# Reading a minibinder's interface with the phage protein Cox

The surface this minibinder covers on the regulatory phage protein Cox has two parts. One is a helical stretch rich in leucine, alanine and tryptophan. The other is a loop that offers a lysine and exposed backbone for polar contacts.

Target sequence: MREKIVSLSDGVTEEKFAEMIGKPTSAVADMRKAGKLPIIQMKKPGSSRAENYVYLPAWNSGLRLAYESLPAEMRDGWLVWLGLGKPQ

Starting binder, 94 residues: SEGLTPEEKQEELRKVKKRMLKYYREALKFIRENTSPDNPHLTPKKLKKKEKKFIKDLKKAKNKKEAFKVFVENYEDAVLTAIFSELIYRQANQ

Here is the predicted structure of the unmutated complex.
């Protein structure tokens, strides 16, 4: 049994993802080429062309895992990097 | 800790960088041990390049704030690359 994106609200194009994270589209393409994005390809019946979508639930889970894997003494720096708060 | 001389502050920074490098190397070791050996994004050569870039960037950091920024950016790069490139690799090899 294969899991698929149930709705397009779970996946966004690279252009939309770039807008969401405040970066140029080219920066997102570089992330994809580096293997740093959770890309899901979707083919429609009768089409030979798949389109790339960034699967946001996987992206959000990856960020959480990266944060949780940080040594405790380093976690405050990550929040600063993300712009979510200051070190305590 | 507020009474540190400039020399004591530089030594503290040096110690923090040493711990950051240790943690980063441990993360790279964990990645090597827990991802597919044939994953083209996580080859020993690619991981060594990430380590060299981290060391270079960390040397440029002049204070703790800069060092933490460098550490988090490089750590995230390594972890996210590992997670997502391995996901793609395993899907391609199902």
């Amino acid at each position: 049994m294969r899991e698929k994106i149930v709705s397009l609200s779970d996946g966004v194009t690279e252009e939309k993802f770039a807008e969401m994270i405040g970066k140029p589209t080219s920066a997102v393409a570089d992330m994809r080429k580096a293997g740093k994005l959770p890309i899901i390809q979707m083919k429609k019946p009768g089409s030979s062309r798949a389109e790339n979508y960034v699967y946001l639930p996987a992206w959000n889970s990856g960020l959480r895992l990266a944060y949780e894997s940080l040594p405790a003494e380093m976690r405050d720096g990550w929040l600063v990097w993300l712009g979510l708060g200051k070190p305590q | 800790s507020e009474g540190l001389t400039p020399e004591e502050k530089q030594e503290e920074l040096r110690k923090v960088k040493k711990r950051m490098l240790k943690y980063y190397r441990e993360a790279l070791k964990f990645i090597r041990e827990n991802t597919s050996p044939d994953n083209p994004h996580l080859t020993p050569k690619k991981l060594k390049k990430k380590e060299k870039k981290f060391i270079k960037d960390l040397k440029k950091a002049k204070n703790k704030k800069e060092a933490f920024k460098v550490f988090v950016e490089n750590y995230e790069d390594a972890v996210l690359t590992a997670i997502f490139s391995e996901l793609i690799y395993r899907q391609a090899n199902q």

Every structure and outcome here is a computational prediction, and none comes from an assay. Each mutant carries one or two swaps in the binder and is compared with the baseline, the best design up to that point.

## 1. I83G

Binder I83, on helix 3, rests against target L65. What happens when glycine removes its side chain?

Prediction: The mutant is expected to be a weaker binder. No reliable bound arrangement emerges. Glycine probably costs both hydrophobic contact and helix stability.

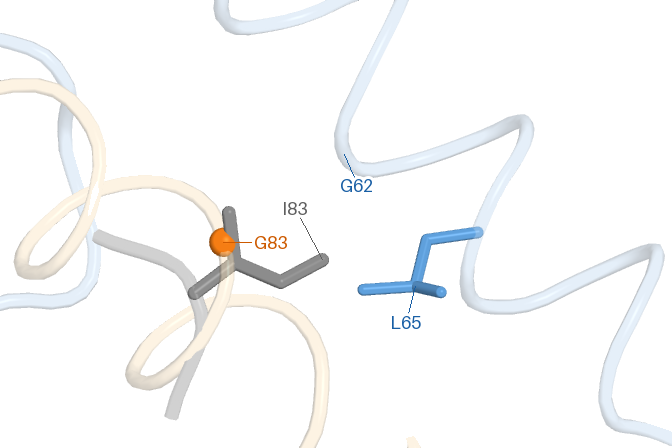
I83G beside target G62 and L65, with the old side chain gray, the new residue orange and target residues blue. In every panel, a dashed line is a polar contact in that particular model; the description keeps to bonds found in a majority of the models.

## 2. I88N

Binder I88 only grazes L37 in the target loop. How does polar asparagine fare here?

Prediction: The swap is predicted to boost binding greatly and joins the baseline. N88 hydrogen bonds to the backbone of target L37 and I39. Its amide likely satisfies polar groups that isoleucine cannot.

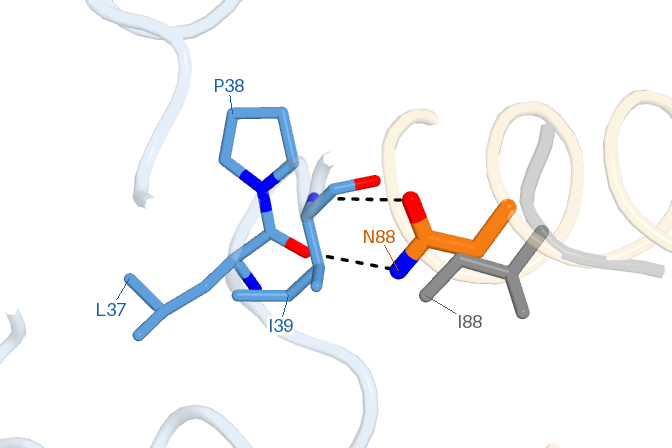
I88N with target L37, P38 and I39.

## 3. H41T

From a binder loop, H41 lies against target A34 and G35 and hydrogen bonds to the A34 backbone. Can threonine stand in?

Prediction: Predicted binding is sharply reduced. T41 hardly reaches A34, and binder N88 loses its backbone bonds too, suggesting that histidine helps align the binder with the target loop.

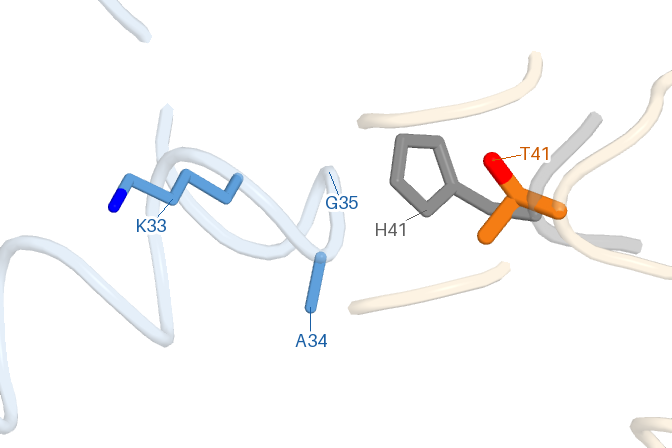
H41T with target K33, A34 and G35.

## 4. M20I + F84V

Binder M20 touches target M74, while F84 nestles among target K36, L37, P38, A58, W59 and G62. What do two beta-branched replacements do?

Prediction: This mutant comes out far behind, with no dependable placement on the target. Losing the ring is a plausible cause, but the effects of the two swaps cannot be separated.

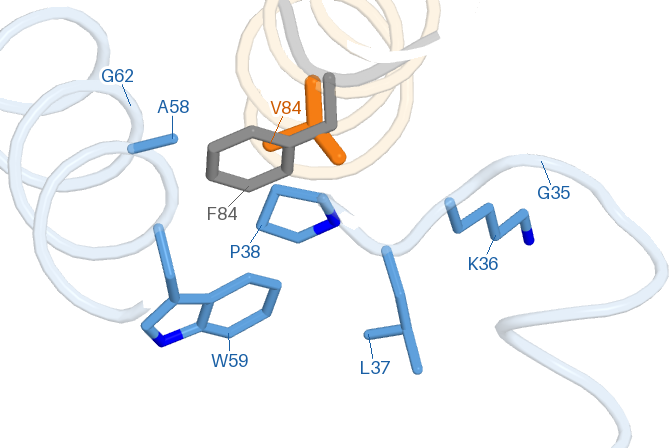
F84V amid target residues including K36, P38 and W59.

## 5. L80K

Binder L80 sits against target L63 and A66. Does lysine suit this spot?

Prediction: The swap is predicted to weaken binding severely. The modelled complex is uncertain, though burying a charge among nonpolar side chains is the likely problem.

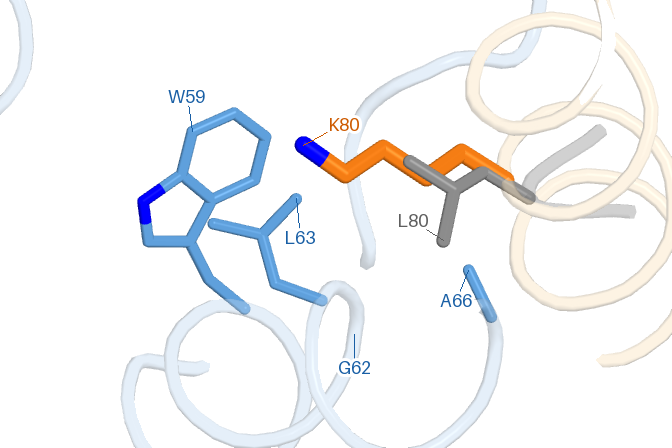
L80K with target W59, G62, L63 and A66.

## 6. F71W

Binder F71 meets target P71 and M74. What does a larger aromatic ring bring?

Prediction: A much weaker binder is expected. There is no trustworthy bound structure to inspect, but tryptophan may be too bulky for the space.

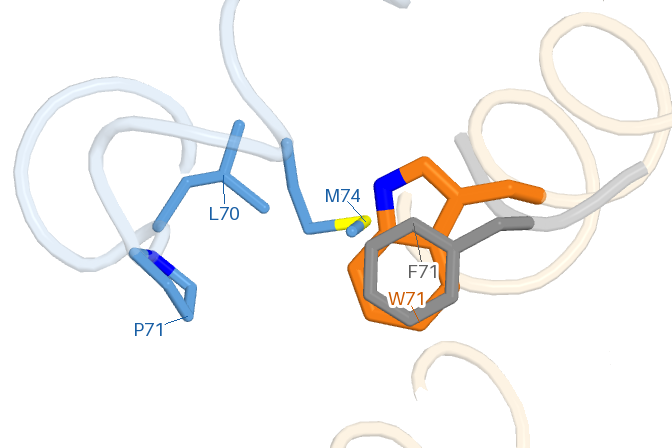
F71W with target L70, P71 and M74.

## 7. V72F + V79M

Binder V72 touches target W78, and V79 touches target A66. What if both valines grow?

Prediction: Predicted binding is improved, and both swaps enter the baseline. F72 reaches target L70, M74, G77, W78 and W81, while M79 stays on A66. Broader hydrophobic coverage may explain the gain, although neither swap can be credited alone.

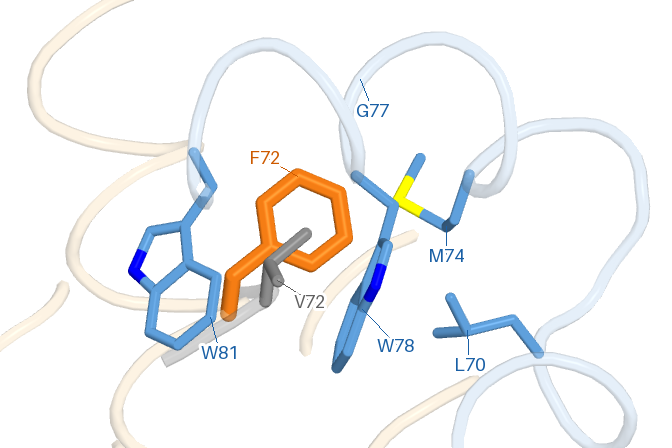
V72F with target L70, M74, G77, W78 and W81.

## 8. H41Y + F84L

Binder H41 bonds to the backbone of target A34, and F84 fills the space between the target's loop and helix. How do tyrosine and leucine compare?

Prediction: The pair is predicted to diminish binding greatly. Y41 still touches target A34 and G35 but lacks the hydrogen bond. L84 keeps target K36, P38 and W59 while losing L37, A58 and G62. Either loss could matter.

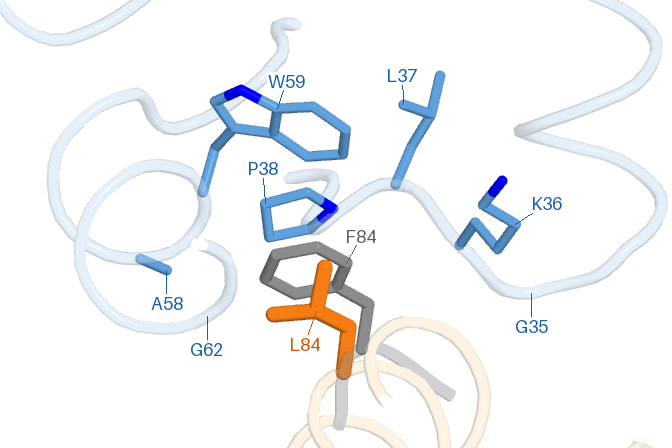
F84L amid target residues including L37, A58, W59 and G62.

## 9. L87E

Binder L87 just brushes target P38 and A58. Does it matter if this edge residue becomes glutamate?

Prediction: The mutant comes out behind. E87 makes no lasting contact with the target, so even light nonpolar cover may be useful here.

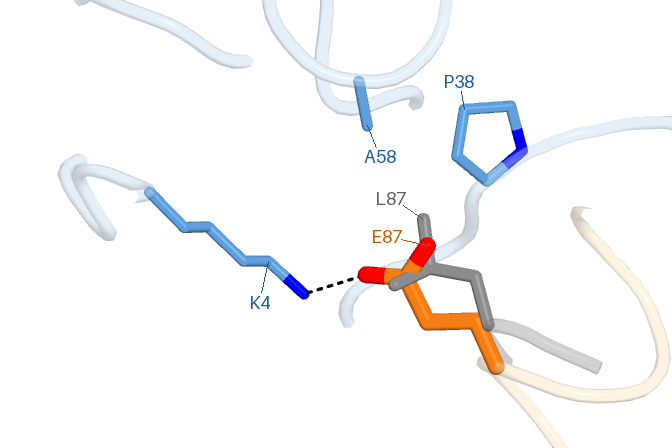
L87E with target K4, P38 and A58.

## 10. L80V

In the current baseline, binder L80 contacts target W59 and L63. How does a shorter hydrophobic side chain do?

Prediction: Predicted binding is reduced. V80 touches target K36 instead, apparently lacking the reach to meet the nonpolar face of the helix.

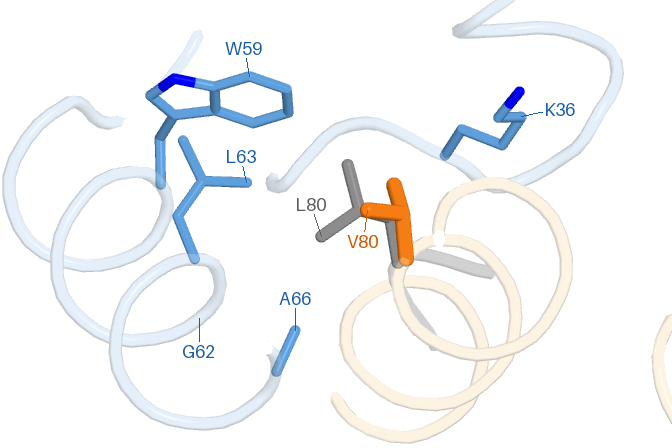
L80V near target residues including K36, W59 and L63.

## 11. S85L

Binder S85 lies against target G35, and their backbones share a hydrogen bond. What follows from putting leucine here?

Prediction: The mutant is expected to be a far weaker binder, and its position on the target is unresolved. A backbone bond needs a close approach, which leucine's bulk probably blocks.

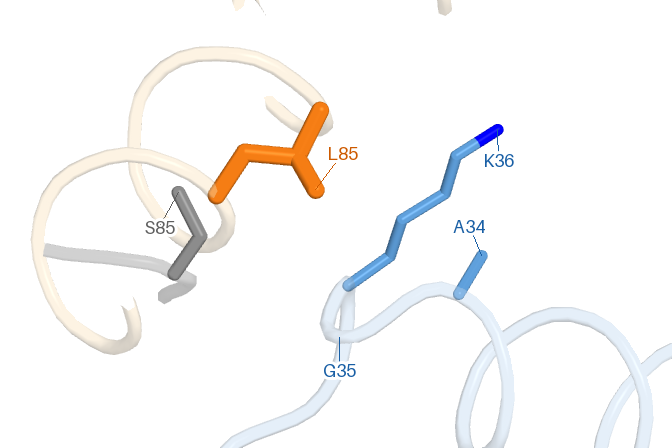
S85L with target A34, G35 and K36.

## 12. F72I

Binder F72 spans target L70, M74, G77, W78 and W81. What changes with isoleucine?

Prediction: Predicted binding is essentially unchanged, so the baseline keeps F72. I72 touches only L70 and W78, while binder Y75 regains hydrogen bonds to target S69 and gives up its bond to A66. The ring's extra reach seems dispensable.

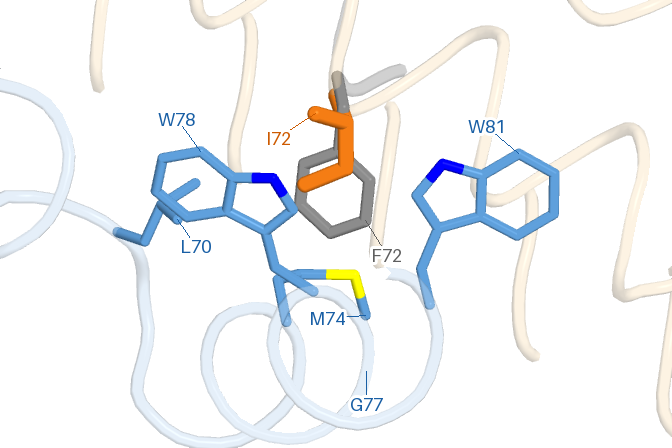
F72I with target L70, M74, G77, W78 and W81.

## 13. N88F

Binder N88 bonds to the backbone of target L37 and I39. Can an aromatic ring take the amide's place?

Prediction: This mutant falls far behind in the prediction. F88 finds no stable contact. Like isoleucine, its side chain cannot form those hydrogen bonds, which likely explains why both trail asparagine.

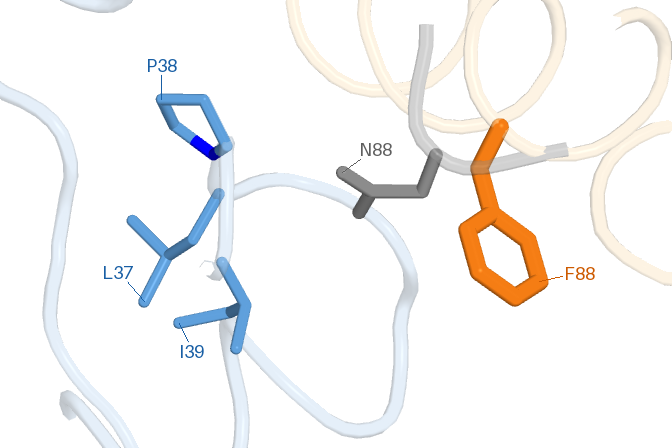
N88F with target L37, P38 and I39.

## 14. D77E

Binder D77 forms a salt bridge with target K36. What if the same charge sits on a longer side chain?

Prediction: The swap is predicted to weaken binding. E77 touches K36 but loses the salt bridge, suggesting that the extra carbon misplaces the carboxylate.

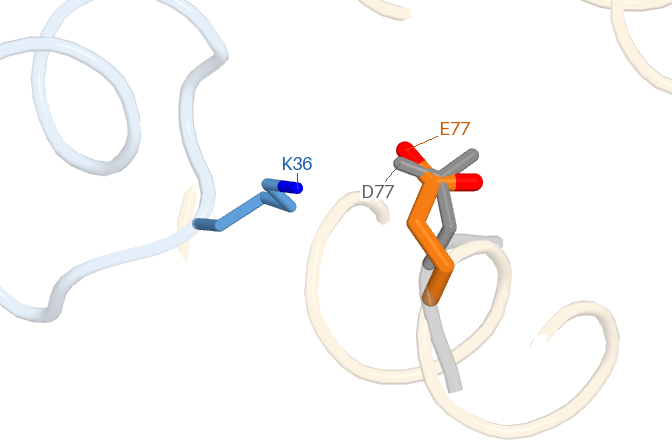
D77E with target K36.

## 15. Y75W

Binder Y75 contacts target A66, L70 and W78, and hydrogen bonds to the backbone of A66 and L70. How does tryptophan fare?

Prediction: The mutant is expected to be a stronger binder and becomes the baseline. W75 keeps the A66 bond, adds one to target S69, and lies against S69, L70 and P71. The indole probably suits this site by pairing a broad face with a hydrogen bond donor.

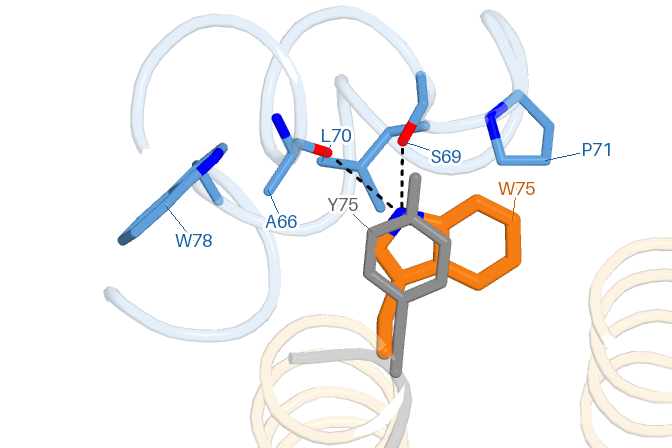
Y75W with target A66, S69, L70, P71 and W78.

## 16. K9Q

Binder K9, on helix 1, has no persistent contact with the target. Does removing its charge have an effect?

Prediction: Predicted binding stays about the same, and K9 is retained. Q9 does not engage the target either, as fits a position away from the interface.

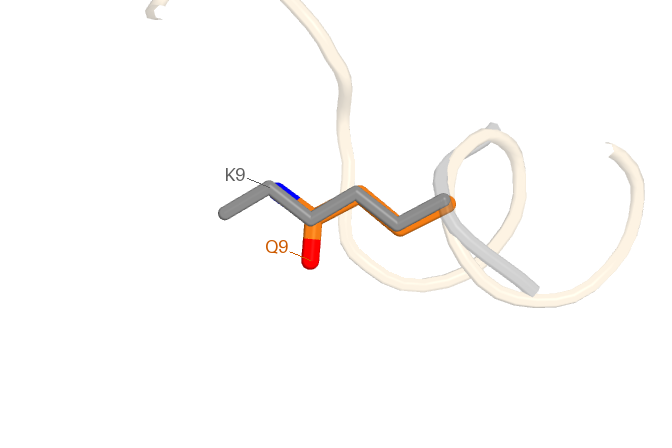
K9Q, with no target residue near enough to draw.

## 17. F84Y

Binder F84 is surrounded by target K36, L37, P38, A58, W59 and G62. What does adding a hydroxyl do?

Prediction: The swap is predicted to diminish binding. Y84 gains hydrogen bonds to the backbone of target W59 and L63 and keeps its packing partners except A58. The contacts alone do not explain the decline, though burying the hydroxyl may cost more than those bonds repay.

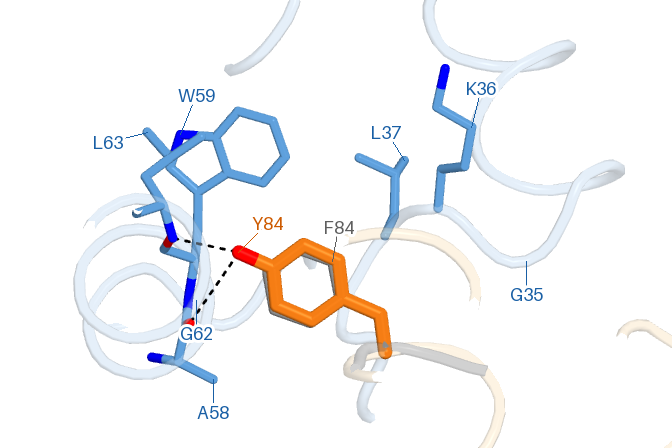
F84Y amid target residues including A58, W59, G62 and L63.

## 18. T81W

Binder T81 skims target A34, G35 and K36. What happens with a much larger side chain?

Prediction: Predicted binding is greatly reduced. W81 rests on K36, and little shifts elsewhere. The contacts give no clear reason, but crowding beside the loop is possible.

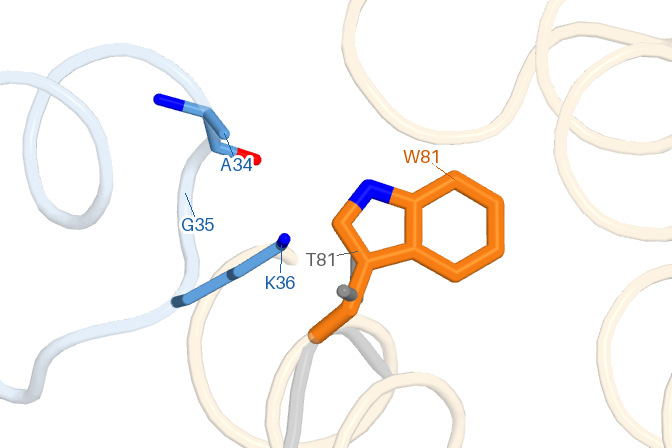
T81W with target A34, G35 and K36.

## What Cox wants from a binder

The best design in the series carries V72F + Y75W + V79M + I88N. It is expected to be a much stronger binder than the start, and its interface is modelled with confidence.

Final sequence: SEGLTPEEKQEELRKVKKRMLKYYREALKFIRENTSPDNPHLTPKKLKKKEKKFIKDLKKAKNKKEAFKVFFENWEDAMLTAIFSELNYRQANQ

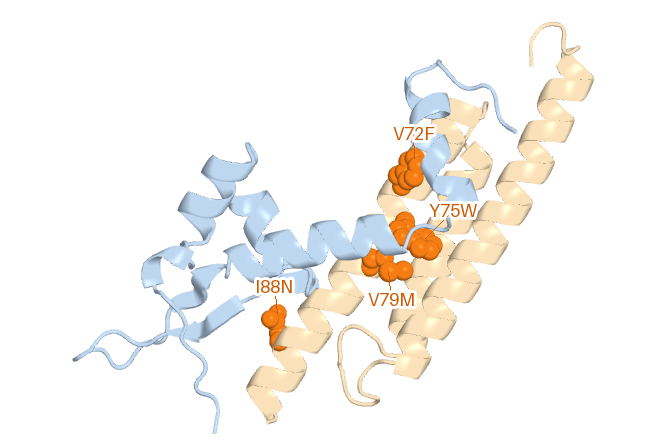
The whole final complex, with the target pale blue, the binder pale orange and side chains that differ from the start as orange spheres.

Binder helix 3 carries most of the interface. Against the target's helices, the predictions favor hydrophobic side chains of particular sizes: phenylalanine at 71, tryptophan at 75, leucine at 80 and isoleucine at 83. Position 72 accepts phenylalanine or isoleucine alongside M79. Where helix meets loop, they favor phenylalanine at 84 and leucine at 87.

Along the target loop, the predictions favor well-placed polar groups on the binder: H41 and N88 for backbone hydrogen bonds, a small serine at 85, and D77 paired with target K36. They disfavor added bulk at binder positions 71, 81 and 85, charge at 80 and 87, shortened side chains at 80 and 83, a longer acid at 77, a hydroxyl at 84, and nonpolar residues at 88.